# Reshaping a nanobody against CueR

The target is CueR, an HTH-type transcriptional regulator from Enterobacteriaceae.

Target sequence: MNISDVAKITGLTSKAIRFYEEKGLVTPPMRSENGYRTYTQQHLNELTLLRQARQVGFNLEESGETGESV

Starting nanobody, numbered sequentially along the chain: QVQLQESGGGLVQAGGSLRLSCKASGITSNILYMTWYRQAPGKERELVALIFSNGVTGTVDSVKGRFTISRDNVQNTVYLEMNNLKPEDTAVYYCNAYDSRLNEQYWGQGTQVTVSS

Here is the predicted structure of the unmutated complex.
Amino acid sequence: MNISDVAKITGLTSKAIRFYEEKGLVTPPMRSENGYRTYTQQHLNELTLLRQARQVGFNLEESGETGESV
Amino acid sequence: QVQLQESGGGLVQAGGSLRLSCKASGITSNILYMTWYRQAPGKERELVALIFSNGVTGTVDSVKGRFTISRDNVQNTVYLEMNNLKPEDTAVYYCNAYDSRLNEQYWGQGTQVTVSS
Repeated sequence: MNISDVAKITGLTSKAIRFYEEKGLVTPPMRSENGYRTYTQQHLNELTLLRQARQVGFNLEESGETGESV
Repeated sequence: QVQLQESGGGLVQAGGSLRLSCKASGITSNILYMTWYRQAPGKERELVALIFSNGVTGTVDSVKGRFTISRDNVQNTVYLEMNNLKPEDTAVYYCNAYDSRLNEQYWGQGTQVTVSS
């Protein structure tokens, strides 16, 4: 599955999916020979839980001062 | 096999504080984060806070600024520091770990928190 397929299935934007990867909140996807992200069912499970957490007002906090809403 | 055991619950007056503990064993690299949930009588279990393996944390709006989740990697223990407790915080609090590879939830037995007015 590519990032577009995952976005459609999870209801997340591709931007949100990349943000979660950058913050270390999901298992990093493998890259195809062409450099495209390749996702598995495990990634879908992780991203679906993040979307559900977002819907109930989850606020992300990093080490530092203030949390950022996801 | 992931095993979780909560402790630290009890009876406390409104405005008081408690620290819950969740001792974990069998945690694998597929467990990216651990979570506190709570369930009040007659209500569905709801997310309270979570902590990722890299130290990023999150809380729901209703407990923001009052509850803090943290972890001790040496003791494999996750904590929920609860301050300025309110009667609506009364619930059974559950620790949870999710294995996303297996799509499996692991739950502790829960610890009761009762906040009197």

Every structure and effect we discuss comes from a prediction model, and none was measured.

## 1. S100→E and N103→P

We begin in CDR3, where S100→E with N103→P is computed to be unfavorable. In the parent sequence, S100 hydrogen-bonds to the target's Q42, E46 and N45 backbone, while N103 rests against N45. The variant has no reliable placement. Glutamate may repel target E46, and proline may distort the loop, but we cannot separate the two.

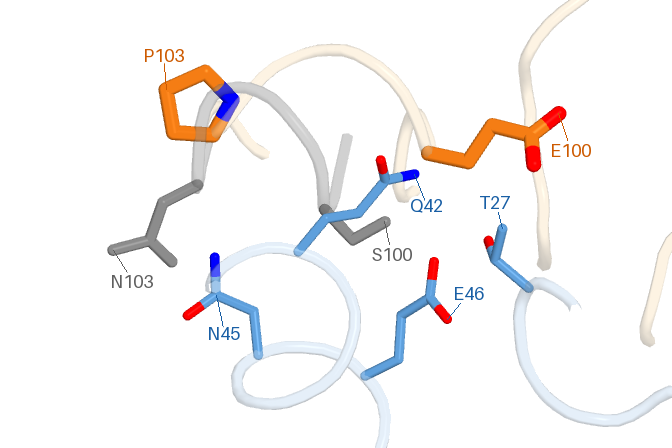
S100→E and N103→P laid onto the earlier pose near T27, Q42, N45 and E46, with old side chains gray, new ones orange and target residues blue. The close-ups each come from a single predicted structure, whose polar contacts are dashed; a bond that most other predictions lack is treated as absent in the text.

## 2. Y33→F and R101→Y

Y33→F in CDR1 and R101→Y in CDR3 come out neutral together. Phenylalanine still lies against target L49, tyrosine takes over the contact with target Q42, and the binder's N54 gains a hydrogen bond to the target's G24 backbone. Neither the old hydroxyl nor the positive charge seems essential, though we keep neither substitution.

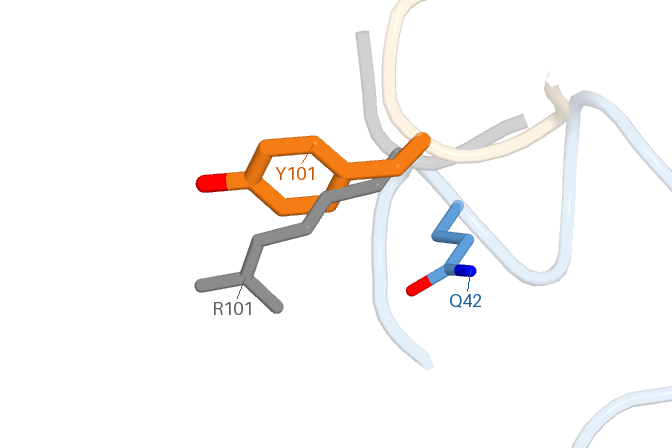
R101→Y beside target Q42.

## 3. T59→Y and Y98→T

Pairing T59→Y in CDR2 with Y98→T in CDR3 is computed to be unfavorable. T59 starts with a backbone hydrogen bond to target N59, and Y98 covers target N45 and L49. Afterward, the model cannot settle on a complex. Added bulk at the first site or the missing ring at the second could be responsible.

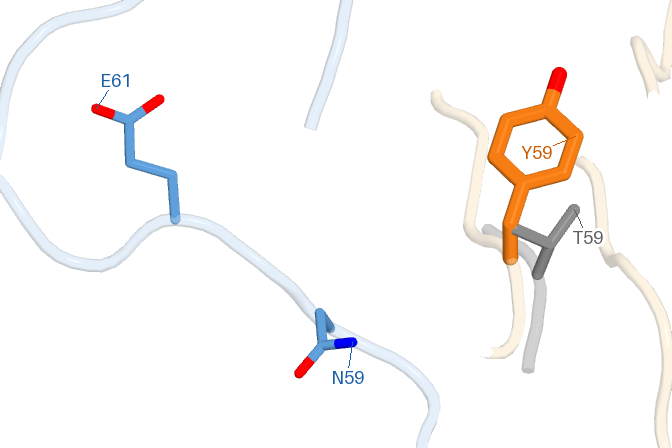
T59→Y with target N59 and E61.

## 4. L32→P

For L32→P in CDR1, the prediction is essentially unchanged. Leucine leans on target V26 and E46, whereas proline only grazes E46. Next door, the binder's Y33 picks up contact with E46 and a hydrogen bond to the target's L25 backbone, which may compensate. The parent sequence stands.

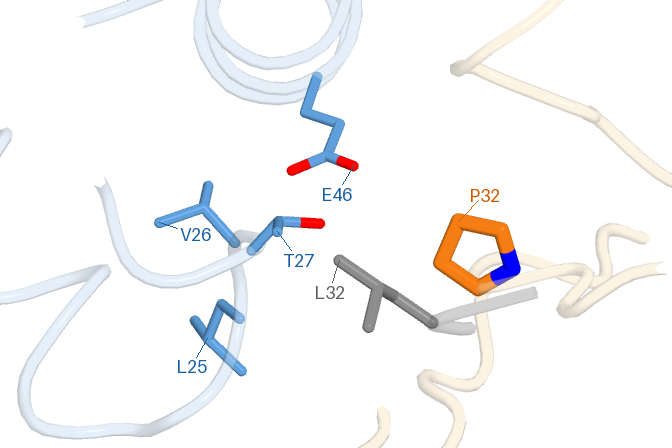
L32→P near target L25, V26, T27 and E46.

## 5. Y98→F

Now take Y98→F alone, which is computed to be neutral. The ring stays against target N45 but lets go of L49. In this pose, then, the tyrosine hydroxyl appears dispensable. With nothing gained, we retain tyrosine.

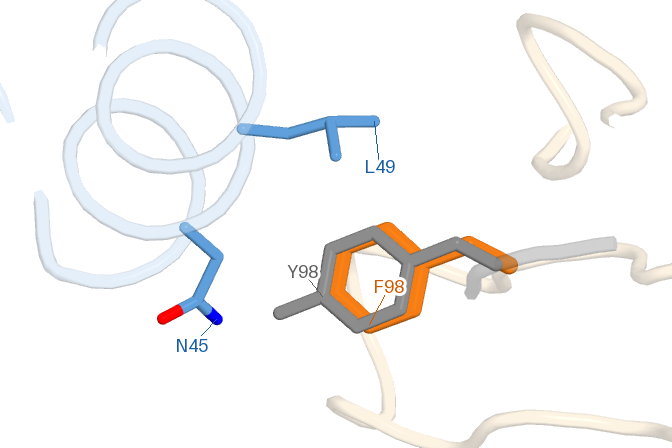
Y98→F beside target N45 and L49.

## 6. Y33→K and G58→L

The computed effect of Y33→K with the CDR2 substitution G58→L is unfavorable. Y33 normally meets target L49, and G58 skims the target loop at F58, N59 and L60. No convincing pose survives. Lysine may be a poor partner for an oily leucine, or the space at glycine may be too tight for a side chain.

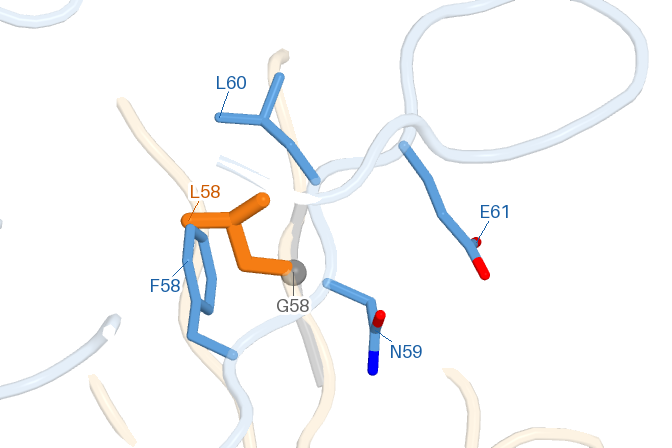
G58→L laid onto the earlier pose, with target F58, N59, L60 and E61.

## 7. L32→S and S100→R

Combining L32→S and S100→R makes no appreciable computed difference. Serine gives up the contacts with target V26 and E46. Arginine holds only a backbone hydrogen bond to target Q42, while the binder's framework V60 now meets target V56. So position 100 can accept a long, positive side chain, at least in this pairing. Neither substitution is adopted.

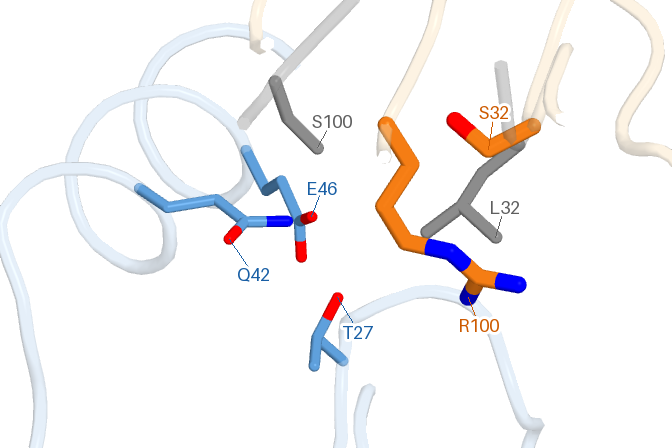
S100→R and L32→S near target T27, Q42 and E46, with the old binder laid onto the new pose.

## 8. F52→Y and Y98→F

F52→Y in CDR2, alongside Y98→F, is computed to be neutral. F52 touches the target's L25 and L50, and tyrosine keeps only L25. F98 again holds target N45 without L49. Perhaps offsetting these losses, the binder's N54 bonds to the target's G24 backbone and its V56 reaches target E62. We stay with the parent sequence.

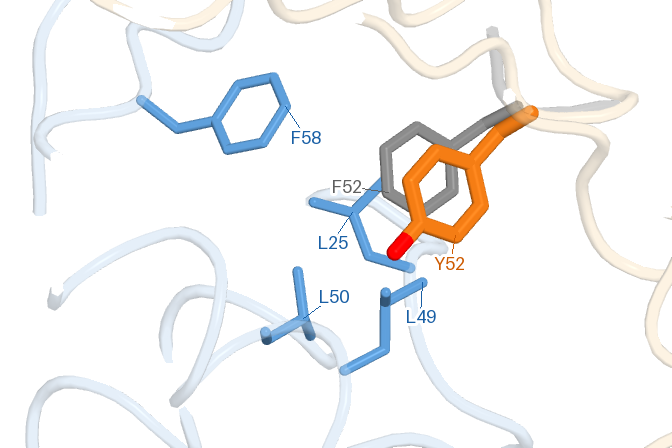
F52→Y among target L25, L49, L50 and F58.

## 9. L32→N

L32→N also leaves the prediction about where it was. Asparagine has no lasting contact with the target, so the packing against V26 and E46 is gone. Together with the proline and serine results, this suggests that leucine contributes little here, although it remains in place.

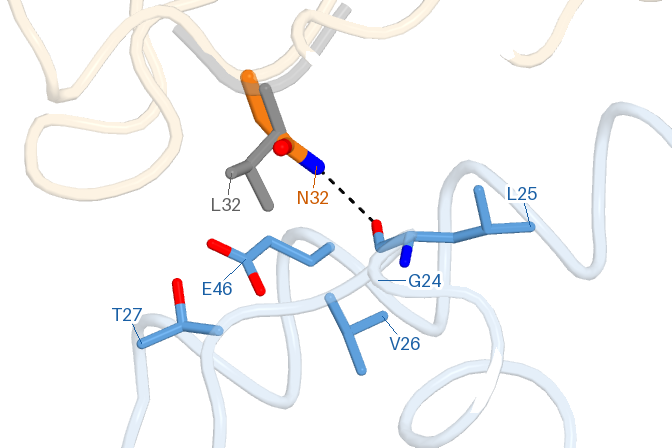
L32→N near target G24, L25, V26, T27 and E46.

## 10. V56→A and S100→L

With V56→A in CDR2 and S100→L, the computed result is unfavorable. The binder's valine sits against target L25 and L60, and its serine bonds to target Q42 and E46. The variant cannot be placed with confidence. Alanine offers less nonpolar surface and leucine has no hydroxyl, so either could contribute.

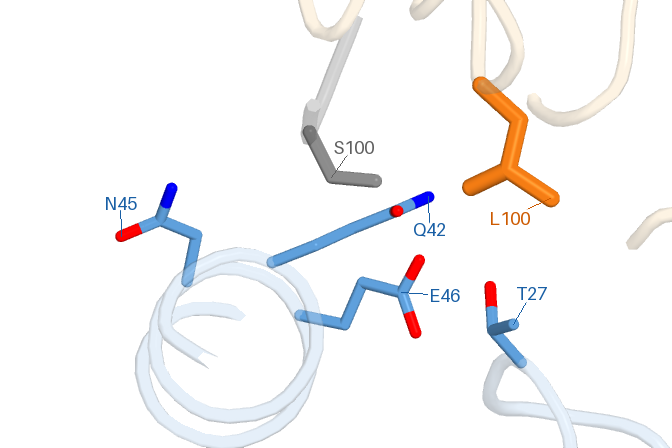
S100→L laid onto the earlier pose, near target T27, Q42, N45 and E46.

## 11. S100→D

On its own, S100→D is computed to be strongly unfavorable. Serine's hydrogen bonds to target Q42, N45 and E46 give way to an unresolved interface. The likely problem is a negative charge beside E46. That reading fits both the setback with glutamate and the tolerance of arginine.

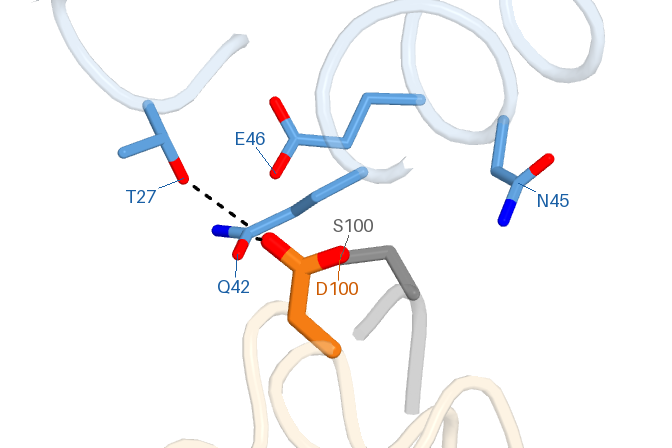
S100→D with target T27, Q42, N45 and E46.

## 12. L50→F and Y98→L

The prediction turns unfavorable when L50→F in CDR2 accompanies Y98→L. The binder's L50 nestles against target F58, and Y98 lies over target N45 and L49, but the variant finds no dependable arrangement. A larger ring might crowd F58, or leucine might poorly replace tyrosine's flat face.

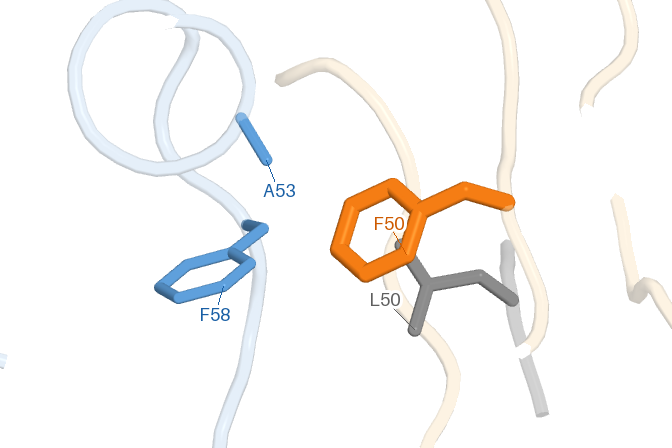
L50→F beside target A53 and F58.

## 13. N54→Y and S100→L

N54→Y in CDR2 plus S100→L is computed to be strongly unfavorable. We exchange a small amide bonded to the target's K23 backbone for a bulky ring, and again remove the hydroxyl facing target Q42 and E46. The pose becomes uncertain. Since leucine is never tested alone, we cannot divide the blame.

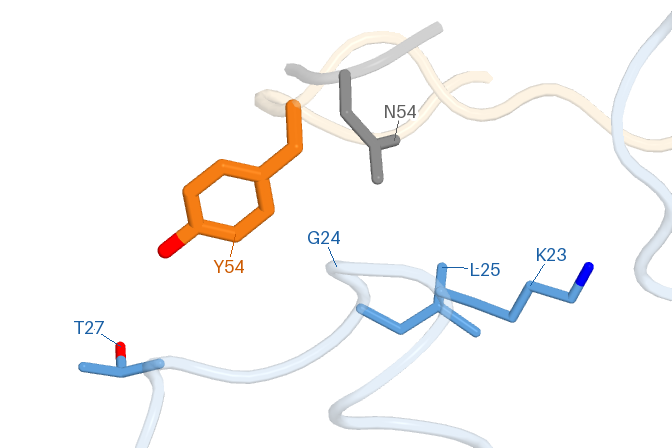
N54→Y near target K23, G24, L25 and T27.

## 14. N30→S

In CDR1, N30→S is computed to be favorable. Asparagine only brushes target Q42, and serine makes no steady contact, so look elsewhere in the binder. Y98 now hydrogen-bonds to target Q42 and E46, V60 meets target V56, and L32 leaves target E46. The smaller residue may let the nanobody seat itself differently. This variant becomes the parent sequence.

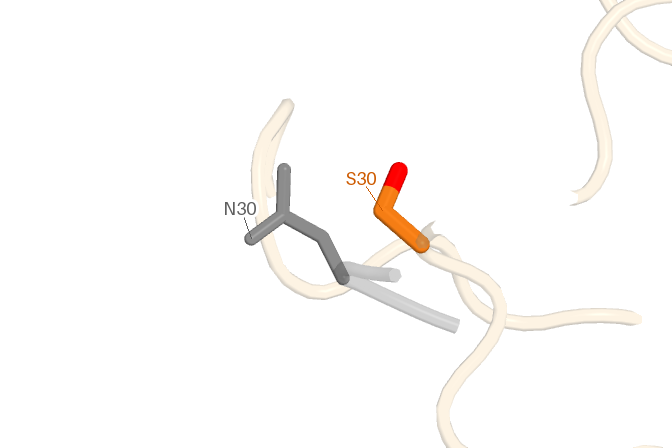
N30→S with the old binder laid onto the new pose and no target residue close enough to draw.

## 15. Y98→H

Against that new parent sequence, Y98→H is computed to be unfavorable. Histidine loses tyrosine's bonds to target Q42 and E46 and just grazes N45 and L49. The binder's V60 and S100 also lose their holds on target V56 and Q42, while its T59 and D61 regain bonds to target N59. Tyrosine's reach may support the new seating, whereas the earlier pose tolerated phenylalanine.

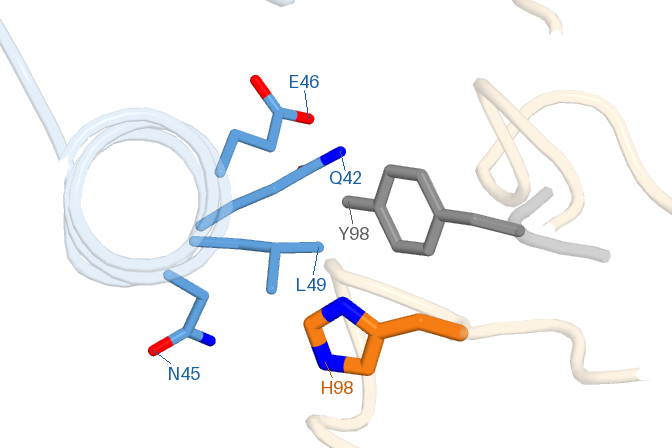
Y98→H among target Q42, N45, E46 and L49.

## 16. T28→I and T57→S

T28→I in CDR1 with T57→S in CDR2 is computed to be strongly favorable. Position 28 has no persistent target contact before or after. T57 only skims target N59 in the parent sequence, but serine restores the backbone hydrogen bond to target E61 seen in the starting design. Framework K64 also bonds to the target's G57 backbone.

Dropping threonine's methyl group may help the backbones meet, though neither substitution is isolated. We carry both forward.

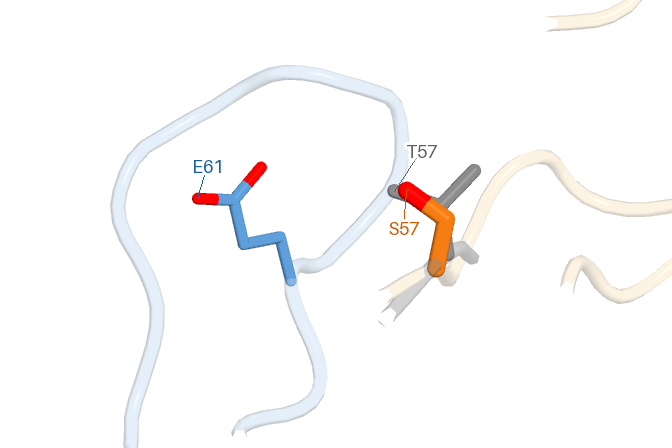
T57→S beside target E61.

## 17. L32→I and L50→D

For L32→I together with L50→D, the computed effect is strongly unfavorable. The binder's L32 now contacts target L25 and V26, and its L50 contacts target F58. The variant yields no trustworthy pose. Given the earlier tolerance at position 32, a charge against F58 is the likelier culprit, but that remains an inference.

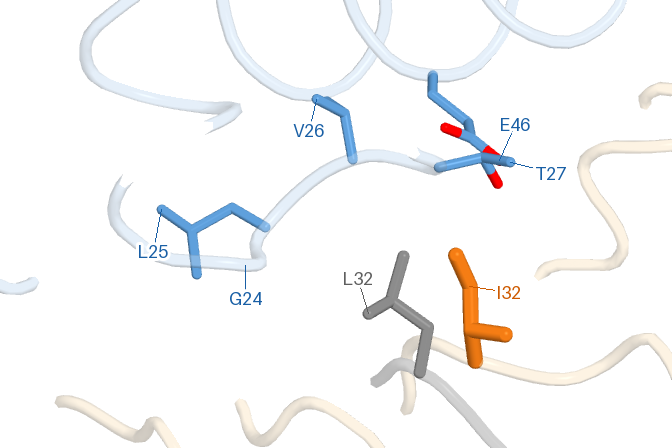
L32→I near target G24, L25, V26, T27 and E46.

## 18. F52→S and S57→N

Changing F52→S and S57→N is computed to be strongly unfavorable. The ring that meets target L25 and L50 becomes a serine that scarcely reaches G24 and L25. Asparagine loses the backbone bond to target E61 and only brushes F58 and L60, and the binder's K64 releases target G57. Both nonpolar packing and backbone pairing suffer, which plausibly explains the drop.

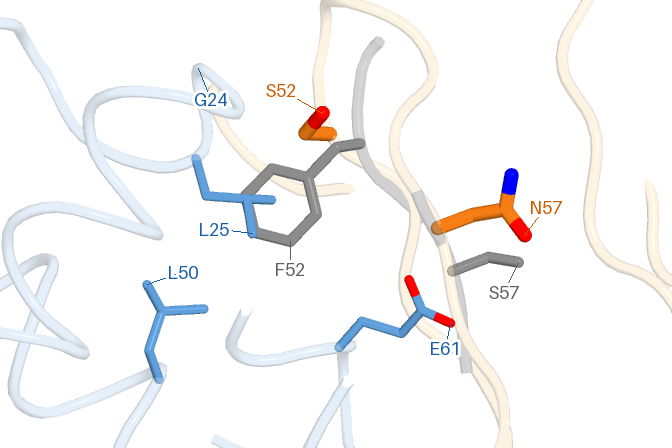
F52→S and S57→N with target G24, L25, L50 and E61.

## 19. Y98→W and S100→P

Back in CDR3, Y98→W with S100→P is computed to be strongly unfavorable. Y98 bonds to target Q42 and E46, and the S100 backbone bonds to Q42. With both replaced, the model gives no credible placement. Tryptophan lacks the hydroxyl and proline lacks a backbone NH, so either may disrupt this network.

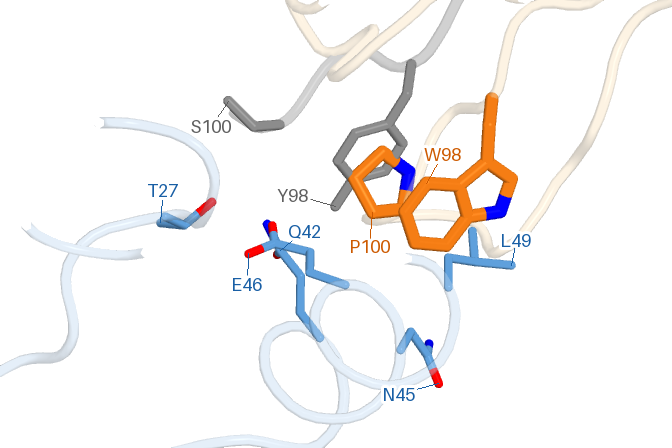
Y98→W and S100→P near target T27, Q42, N45, E46 and L49.

## What the predictions favor

The best design comes from round 16 and carries T28→I, N30→S and T57→S. It is computed to be far more favorable than the start, with a confidently modelled interface.

Final sequence: QVQLQESGGGLVQAGGSLRLSCKASGIISSILYMTWYRQAPGKERELVALIFSNGVSGTVDSVKGRFTISRDNVQNTVYLEMNNLKPEDTAVYYCNAYDSRLNEQYWGQGTQVTVSS

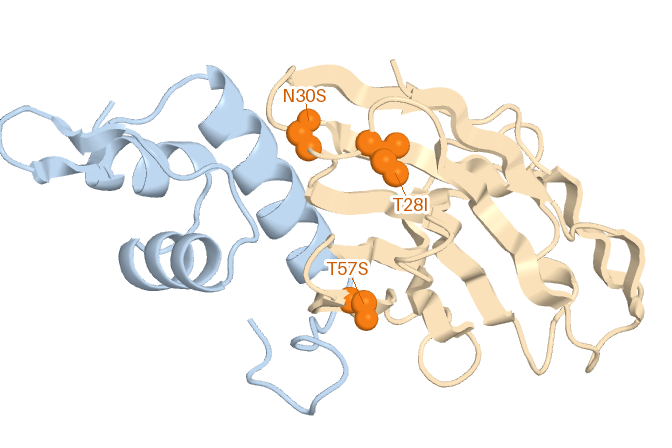
The final complex, with the target pale blue, the binder pale orange and side chains that differ from the start as orange spheres.

So what does CueR want? The predictions favor nonpolar side chains over its hydrophobic patch. The binder's Y33 meets target L49, its L47 meets A53, its L50 meets F58, its F52 meets L25 and L50, and its V56 meets L25 and L60. Either phenylalanine or tyrosine is tolerated at positions 33 and 52.

Around that patch, they favor hydrogen bonds to the target backbone, from the binder's N54 to K23, S57 to E61, D61 to V56 and K64 to G57. At the target's Q42 and E46, they favor tyrosine at binder position 98 with serine at 100. Serine is preferred over asparagine at 30, apparently indirectly, while position 32 looks permissive.

The clearest things to avoid are aspartate at 100 and histidine at 98. Paired substitutions also caution against charges on the hydrophobic patch, shrinking the binder's F52 or V56, adding bulk at 54 or 58, and placing proline in CDR3.